Shaping a nanobody against an NADPH-dependent FMN reductase-like protein

The nanobody covered a patch of the target, an NADPH-dependent FMN reductase-like domain-containing protein, where a helix near the N-terminus lay beside a beta strand and its adjoining loops. This surface mixed small hydrophobic side chains with long polar and charged ones. All structures and outcomes described here were computed, with each effect on binding judged from a predicted complex and none measured.

Target sequence: MCKILAFSGSARKGSFNQQLVSIAARGAEAAGAEVTLINLVDFPMPIFNQDLESEQGMPENGQRLKTLLTEHDGLLIASPEHNSSYSSLLKNAIDWASRATSADEVPLSAFQGKYATIMAASPGGLGGLRGLVTLRMLLANIGVTVLPKQIAISQAFSAFEQGKLVDETKHNEVRAMGENLRNLLQKLKES

Starting nanobody: QVQLVESGGGLVQPGGSLRLSCAASGSNSLFPVMGWYRQAPGKQRELVAHIWIFGYPDYADSVKGRFTISRDNAKNTVYLQMNSLKPEDTAVYYCNEVGGAVPLRGLRQGSGNGSWGQGTQVTVSS

This is the structural model for those sequences.
């Protein structure tokens, strides 16, 4: 069974991106994936700092996240757009999880060989589209294969109702993005 | 440490209604999923309903159309409105919250890796 980890780069209450990734996660689960949905609010960790790493090692919550990443075949990631990029929360979580915790660990072991689908929502008219450009580059450069289909949901204050997108066509599209990630992973396991 | 306090149980005649409440406290968690399970005498605990922090509900087939789950995120409180009650609804009703990593398949199976309340008795009898 394909294992998919889903999360957003937003920890705030009422997060549009957490709602968005939850829709994709439910689509992947409905298609037969084993999906774990997390919220980074439950994984507080300090800003990455090499002196901190040297003195104290990987923070406990960084290790918790790294373990989850390692255990899953695919990623569903939604990020808010902060200053034309993905969020600092998401970057910091990825930075910690990318660190090796022993001398014999394969570099980038939590990311290499994973497949991802990315998405964004924002109140603005571009829906976080610019942040997806840099997120795609980040993930690809650390060994994640990012699927070409992405979505940017504009006007986010009015786009969501009770964990669903009001626009049913977009809602079904986001669910299908989760389904398609699962279907790709299944085909790869069968070959 | 999360504490869950249920209230609203009681004795009611068939066809009657009850409203259960469960208030959560003690953690910085957002309580991504909260819900109700029930255990009748001699039976295993079973899912009744759960609701996501965003308001998306899910129900066991046996209660669909009769029960409504809702939540007030400002108060970290989940409610279960139970209408058209039947004698087979008699059980201890337990509030549950799921921890920070939500296994979607496990929600339907009632995986208890979060916190549980002490339970409130609901009795439906003539």
């Amino acid at each position: 069974m394909c294992k998919i980890l889903a999360f957003s780069g937003s920890a705030r209450k009422g997060s549009f991106n957490q709602q968005l990734v939850s829709i994709a996660a439910r689509g992947a689960e409905a298609a037969g994936a084993e999906v774990t949905l997390i919220n980074l609010v439950d994984f507080p960790m300090p800003i990455f700092n090499q002196d901190l790493e040297s003195e104290q090692g990987m923070p406990e919550n960084g290790q918790r996240l790294k373990t989850l990443l390692t255990e899953h075949d695919g990623l569903l990631i939604a990020s808010p757009e902060h200053n034309s990029s993905y969020s600092s929360l998401l970057k910091n979580a990825i930075d910690w999880a990318s660190r090796a915790t022993s001398a014999d660990e394969v570099p980038l072991s939590a990311f290499q060989g994973k497949y991802a689908t990315i998405m964004a929502a924002s109140p603005g008219g571009l829906g976080g589209l610019r942040g997806l450009v840099t997120l795609r580059m980040l993930l690809a450069n650390i060994g994640v294969t990012v699927l070409p289909k992405q979505i940017a949901i504009s006007q986010a204050f009015s786009a969501f109702e009770q964990g669903k997108l009001v626009d049913e066509t977009k809602h079904n599209e986001v669910r299908a993005m989760g389904e398609n990630l699962r279907n790709l992973l299944q085909k790869l396991k069968e070959s | 440490q999360v504490q869950l306090v249920e209230s609203g149980g009681g004795l009611v005649q068939p066809g009657g209604s009850l409203r259960l409440s469960c208030a959560a406290s003690g953690s910085n968690s957002l309580f991504p999923v909260m819900g109700w399970y029930r255990q009748a005498p001699g039976k295993q605990r079973e899912l009744v309903a759960h609701i996501w922090i965003f308001g998306y509900p899910d129900y066991a087939d046996s209660v669909k159309g009769r029960f409504t789950i809702s939540r007030d995120n400002a108060k970290n409180t989940v409610y279960l409105q139970m209408n058209s009650l039947k004698p087979e609804d008699t059980a201890v009703y337990y509030c549950n919250e799921v921890g920070g990593a939500v296994p979607l398949r496990g929600l339907r199976q009632g995986s208890g890796n979060g916190s549980w309340g002490q339970g409130t008795q609901v009795t439906v009898s003539s």

Residues were numbered sequentially along each chain, without an antibody numbering scheme. In the starting model, binder Leu30 in CDR1 rested on target Val41. From CDR2, Trp52 met target Leu37, Phe54 covered target Gly14, Gln18 and Gln19, and Tyr56 lay against target Arg26. In CDR3, Val102 and Leu104 formed backbone hydrogen bonds with the target strand, Leu104 also reached the helix, and Arg105 touched target Met1. Each mutant was built on and compared with the template, meaning the best design so far.

The first mutant carried L104Y in CDR3, and predicted binding was far weaker. Leucine had nestled among target Ala25, Arg26, Glu29 and Val35, with its backbone bonded to that of Val35. With tyrosine, the nanobody could not be placed reliably on the target. The larger, rigid ring probably did not fit between helix and strand.

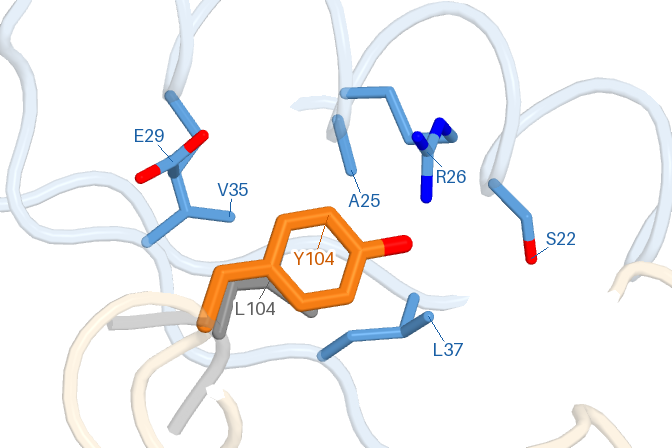
L104Y is shown with the old side chain in gray, the new one in orange, and target residues including Ala25, Arg26, Glu29 and Val35 in blue. In every panel, a dashed line is a polar contact in that particular model; only those that persist from model to model count as bonds in the text.

The pair S29E/W52A gave a large predicted loss. Binder Ser29 in CDR1 had made no consistent contact, whereas Trp52 had leaned on target Leu37, and the mutant had no dependable binding position. Removing a broad hydrophobic ring was a plausible cause, but its effect could not be separated from that of the added negative charge.

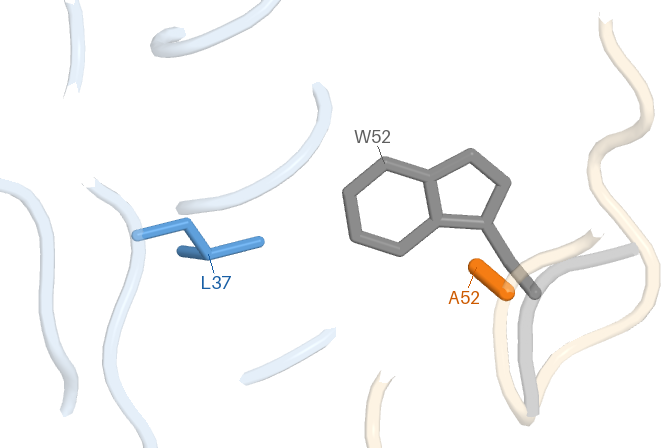
W52A is shown beside target Leu37.

With P32N in CDR1, the modelled interface improved. Proline had not engaged the target consistently, while asparagine brushed target Asn39 and Asp42, and the backbone of binder Gly100 gained a hydrogen bond to Asp42. A small amide may have suited this polar edge, or removing proline may have let the loops settle differently. This mutant became the template.

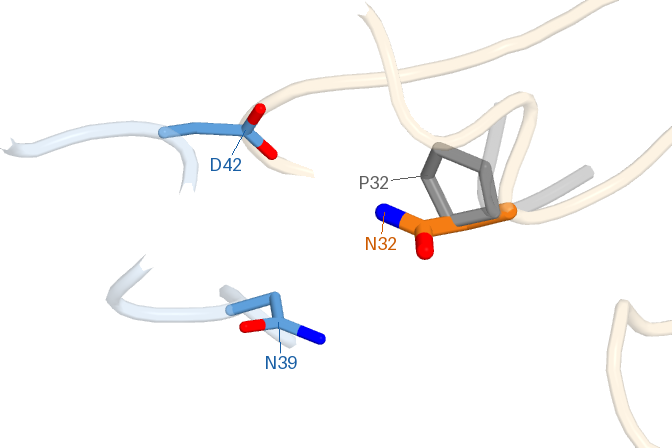
P32N is shown with target Asn39 and Asp42.

Next came G99P/R108Y in CDR3, which was predicted to weaken binding greatly. In the template, binder Gly99 had grazed target Asp42 and binder Arg108 had formed a salt bridge with target Glu29. No trustworthy placement emerged for the mutant. Tyrosine could not supply the charge and proline may have distorted the loop, so either replacement could have been responsible.

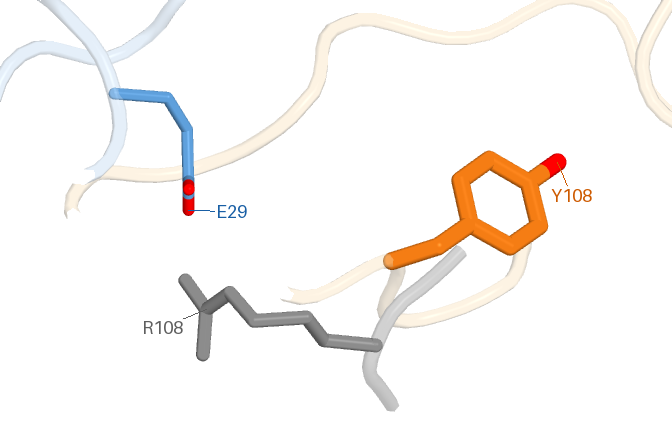
R108Y is shown near target Glu29, with the mutant superimposed on the template's pose.

The CDR3 replacements A101P/P103N brought a predicted gain. Both old residues had only skimmed the target strand. Now Pro101 sat against target Ile38 and Asn103 hydrogen-bonded to target Glu34, although the bond from binder Gly100 to target Asp42 disappeared. Matching a nonpolar ring to isoleucine and an amide to glutamate made chemical sense, but neither could be credited alone. Both joined P32N in the template.

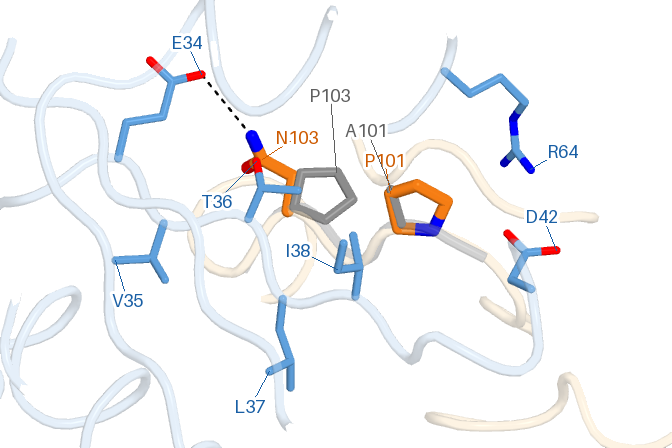
A101P/P103N is shown along target Glu34 to Ile38, with Asp42 and Arg64 also drawn.

With F54D/L104V, the modelled interface deteriorated sharply. Binder Phe54 had covered target Gly14, Gln18 and Gln19, whereas aspartate formed a salt bridge with target Arg26. The shorter Val104 kept only its contact with target Glu29 and lost the backbone bond to Val35. The nanobody shifted, bringing its Asn32 onto target Leu37 but parting its Tyr56 from target Lys164 and breaking the bridge from its Arg108 to Glu29. The new charge pair apparently could not make up for so much disruption.

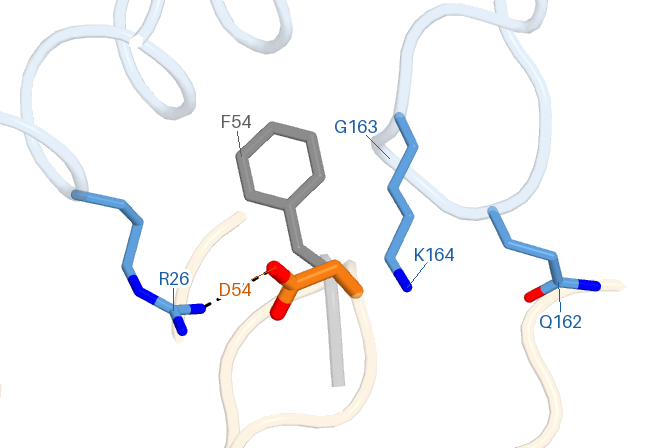
F54D is shown with target Arg26, Gln162, Gly163 and Lys164, with the old binder superimposed on the new pose.

The mutant G100D in CDR3 ranked worse. Glycine had made only glancing contact with target Leu37 and Asp42. Aspartate pressed against target Ile38 and Asp42 and hydrogen-bonded to the backbone of Asn39, but it also put a negative charge close to that of Asp42. Repulsion probably outweighed the added contacts, and losing glycine's flexibility may have contributed.

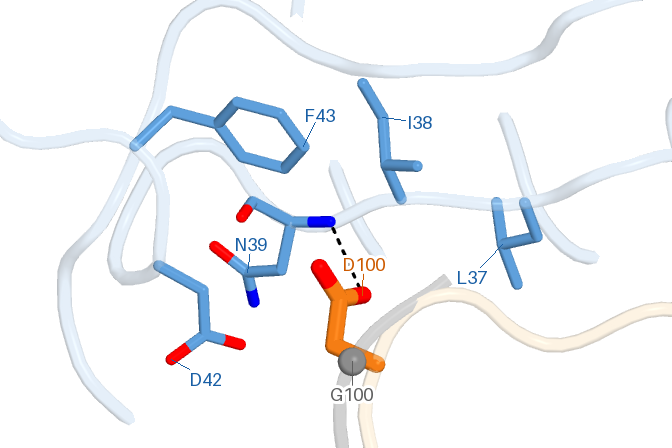
G100D is shown with target Leu37, Ile38, Asn39, Asp42 and Phe43.

After G55F in CDR2, predicted binding was about the same. The ring lay against target Gln162, which glycine had scarcely reached, and binder Tyr56 gained contact with target Gly163. Extra packing on this polar loop seemed to offer little, and the replacement was not kept.

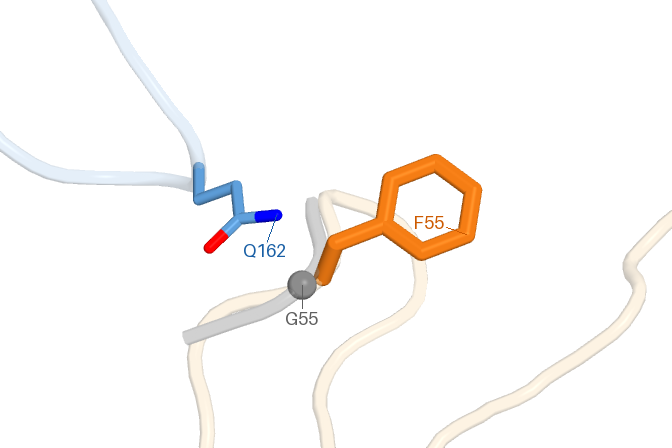
G55F is shown next to target Gln162.

Combining Y56S/P101A led to a predicted loss. Binder Tyr56 had rested on target Arg26 and Lys164. Serine instead hydrogen-bonded to Arg26, made a backbone bond with target Gln162 and touched Gly163. Meanwhile, returning binder position 101 to alanine reduced the packing on target Ile38 to a light touch along the strand. Both replacements removed nonpolar surface, and this mutant alone could not show which mattered more.

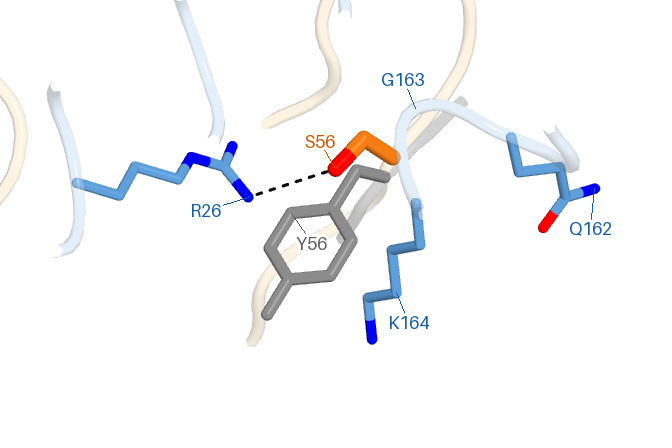
Y56S is shown with target Arg26, Gln162, Gly163 and Lys164.

The replacement L104H ranked far worse. Where leucine had fitted against target Ala25, Arg26, Glu29 and Val35, histidine left the nanobody's position uncertain. Its flat, polar ring was probably a poor substitute for a branched aliphatic chain at this site.

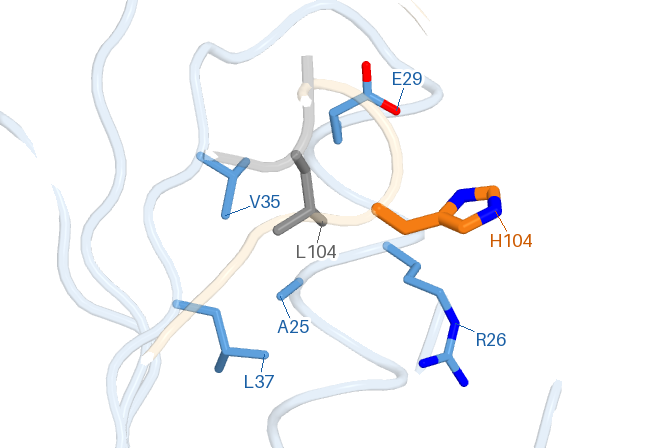
L104H is shown with target Ala25, Arg26, Glu29, Val35 and Leu37, with the mutant superimposed on the template's pose.

The replacement P57I in CDR2 was predicted to strengthen binding. Neither proline nor isoleucine made a lasting contact with the target, so local contacts did not explain the result. The gains appeared in CDR1, where binder Ser29 hydrogen-bonded to target Asp42 and binder Phe31 settled onto target Leu37 and Asn39. An indirect change in how the loops sat was one possible explanation. P57I was added to the template.

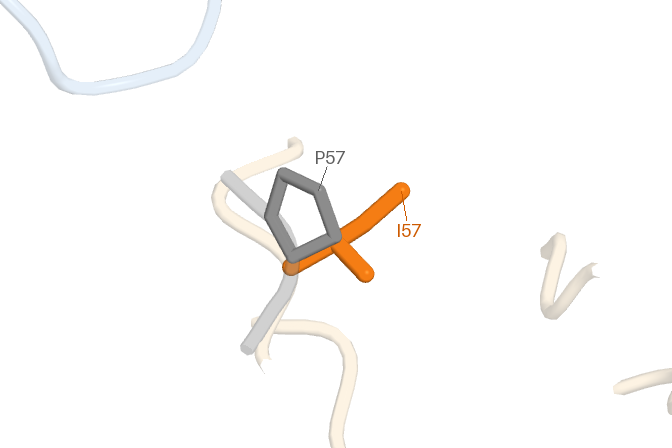
P57I is shown with no target residue near enough to be drawn.

For L104R, predicted binding was much weaker. Leucine's packing between helix and strand and its backbone bond to target Val35 gave way to a model with no reliable placement. Although target Glu29 offered an opposite charge nearby, arginine was probably too long and too polar for the space beside target Ala25 and Val35.

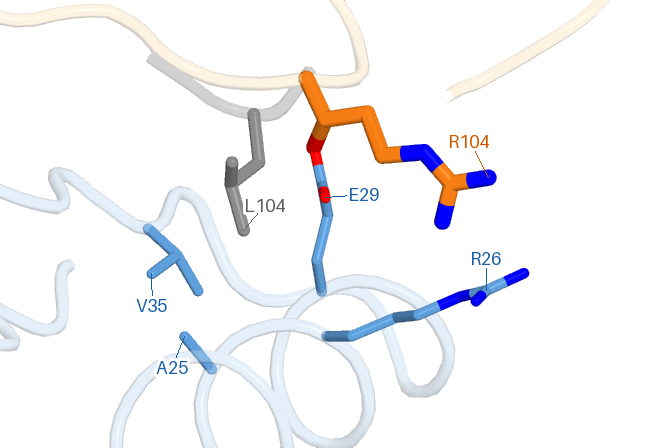
L104R is shown among target Ala25, Arg26, Glu29 and Val35.

The modelled interface of Y56S/R108Y deteriorated. Ser56 traded the ring's packing on target Arg26 and Lys164 for hydrogen bonds to Arg26 and the backbone of target Gln162. Tyr108 still lay on target Glu29 but could not form arginine's salt bridge. A new bridge from binder Asp58 to target Arg26 apparently did not compensate for these changes.

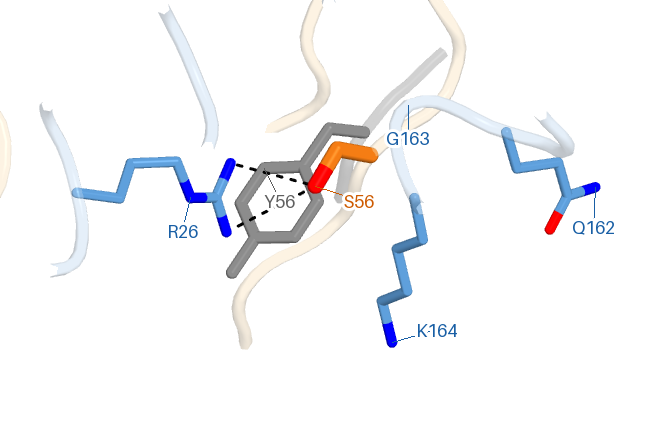
Y56S from the Y56S/R108Y mutant is shown with target Arg26 and Gln162 to Lys164.

The combination Y56S/G99S ranked about level with the template and was not adopted. In place of tyrosine's packing, Ser56 only brushed target Gln19, Arg26, Gln162 and Gly163, while Ser99 just reached target Asp42. Binder Ser29 and Phe31 lost their contacts, but binder Asn32 bonded to Asp42, and binder Ile53 and Phe54 met target Lys13 and Gly14, respectively. Tyr56 thus seemed dispensable in this setting. That cast suspicion on P101A and R108Y in the earlier pairs, although Y56S was never tested alone.

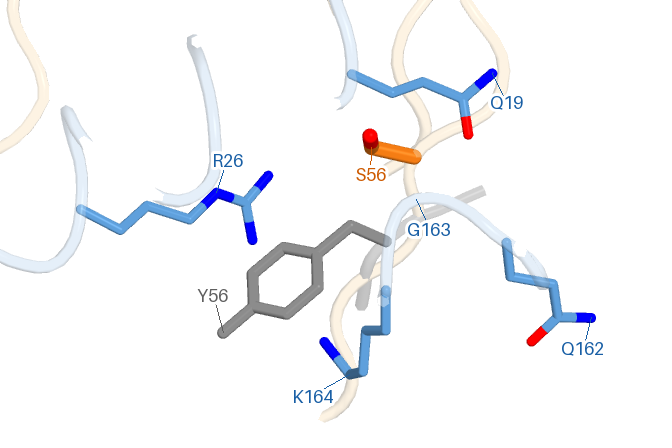
Y56S from the Y56S/G99S mutant is shown with target Gln19, Arg26 and Gln162 to Lys164.

With L104A came a large predicted loss. Alanine still touched target Ala25, Arg26 and Glu29, but it lost Val35, and its backbone bonded to Glu29 instead. The contacts of binder Ser29 and Phe31 also vanished, while binder Leu30 and Ile53 reached target Lys13 and binder Val102 packed against target Leu37. A methyl group was probably too short to span helix and strand together.

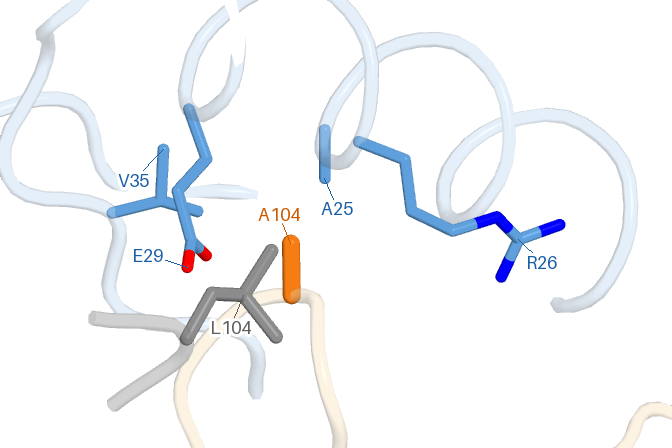
L104A is shown among target Ala25, Arg26, Glu29 and Val35.

The replacement R105N in CDR3 left predicted binding essentially unchanged. Arginine had rested on target Met1, whereas asparagine lay against target Glu34 and hydrogen-bonded to the backbones of Ala33 and Val35. Binder Phe54 gained contact with target Gly14 and a backbone bond to Gly163. However, the hydrogen bonds from binder Ser29 to target Asp42 and from binder Asn103 to Glu34 were lost. Gains and losses seemed to cancel, and the template was retained.

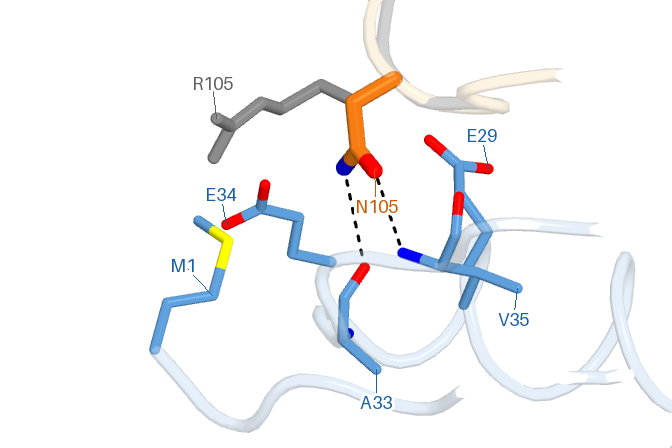
R105N is shown with target Met1, Glu29, Ala33, Glu34 and Val35.

The best design overall carried P32N/P57I/A101P/P103N. It ranked far better than the starting nanobody, and its interface was predicted with confidence.

Final nanobody: QVQLVESGGGLVQPGGSLRLSCAASGSNSLFNVMGWYRQAPGKQRELVAHIWIFGYIDYADSVKGRFTISRDNAKNTVYLQMNSLKPEDTAVYYCNEVGGPVNLRGLRQGSGNGSWGQGTQVTVSS

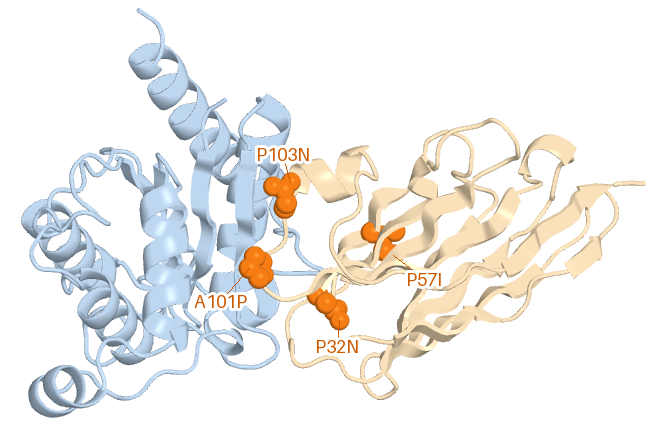
The whole final complex is shown with the target in pale blue, the binder in pale orange and the side chains of P32N/P57I/A101P/P103N as orange spheres.

Above all, the predictions favored leucine at binder position 104, filling the space among target Ala25, Arg26, Glu29 and Val35. Tyrosine, histidine, arginine and alanine each caused a large predicted loss there, as did valine together with F54D. Around it, they favored a CDR3 running along the target strand, with backbone bonds from Val102 and Leu104 to target Leu37 and Val35. They also favored, as a pair, proline at 101 against target Ile38 and a hydrogen-bonding asparagine at 103 beside target Glu34.

Elsewhere, the preferred models kept a positive charge at binder 108 facing target Glu29, an aromatic Trp52 on target Arg26 and Leu37, and an aromatic Phe54 on target Gln19, Ser22 and Gly163, though these positions were only ever changed in pairs. CDR1 supplied hydrogen bonds to target Asp42 from Ser29 and the Leu30 backbone, with Leu30 and Phe31 covering target Val41, Leu37 and Asn39. Asparagine at 32 and isoleucine at 57 were favored over proline, perhaps indirectly, while binder positions 55, 56 and 105 showed some tolerance. The predictions argued against resizing Leu104, placing an acid at 100 beside target Asp42, or giving up the salt bridge to Glu29, and added contacts alone did not guarantee a better-ranked design.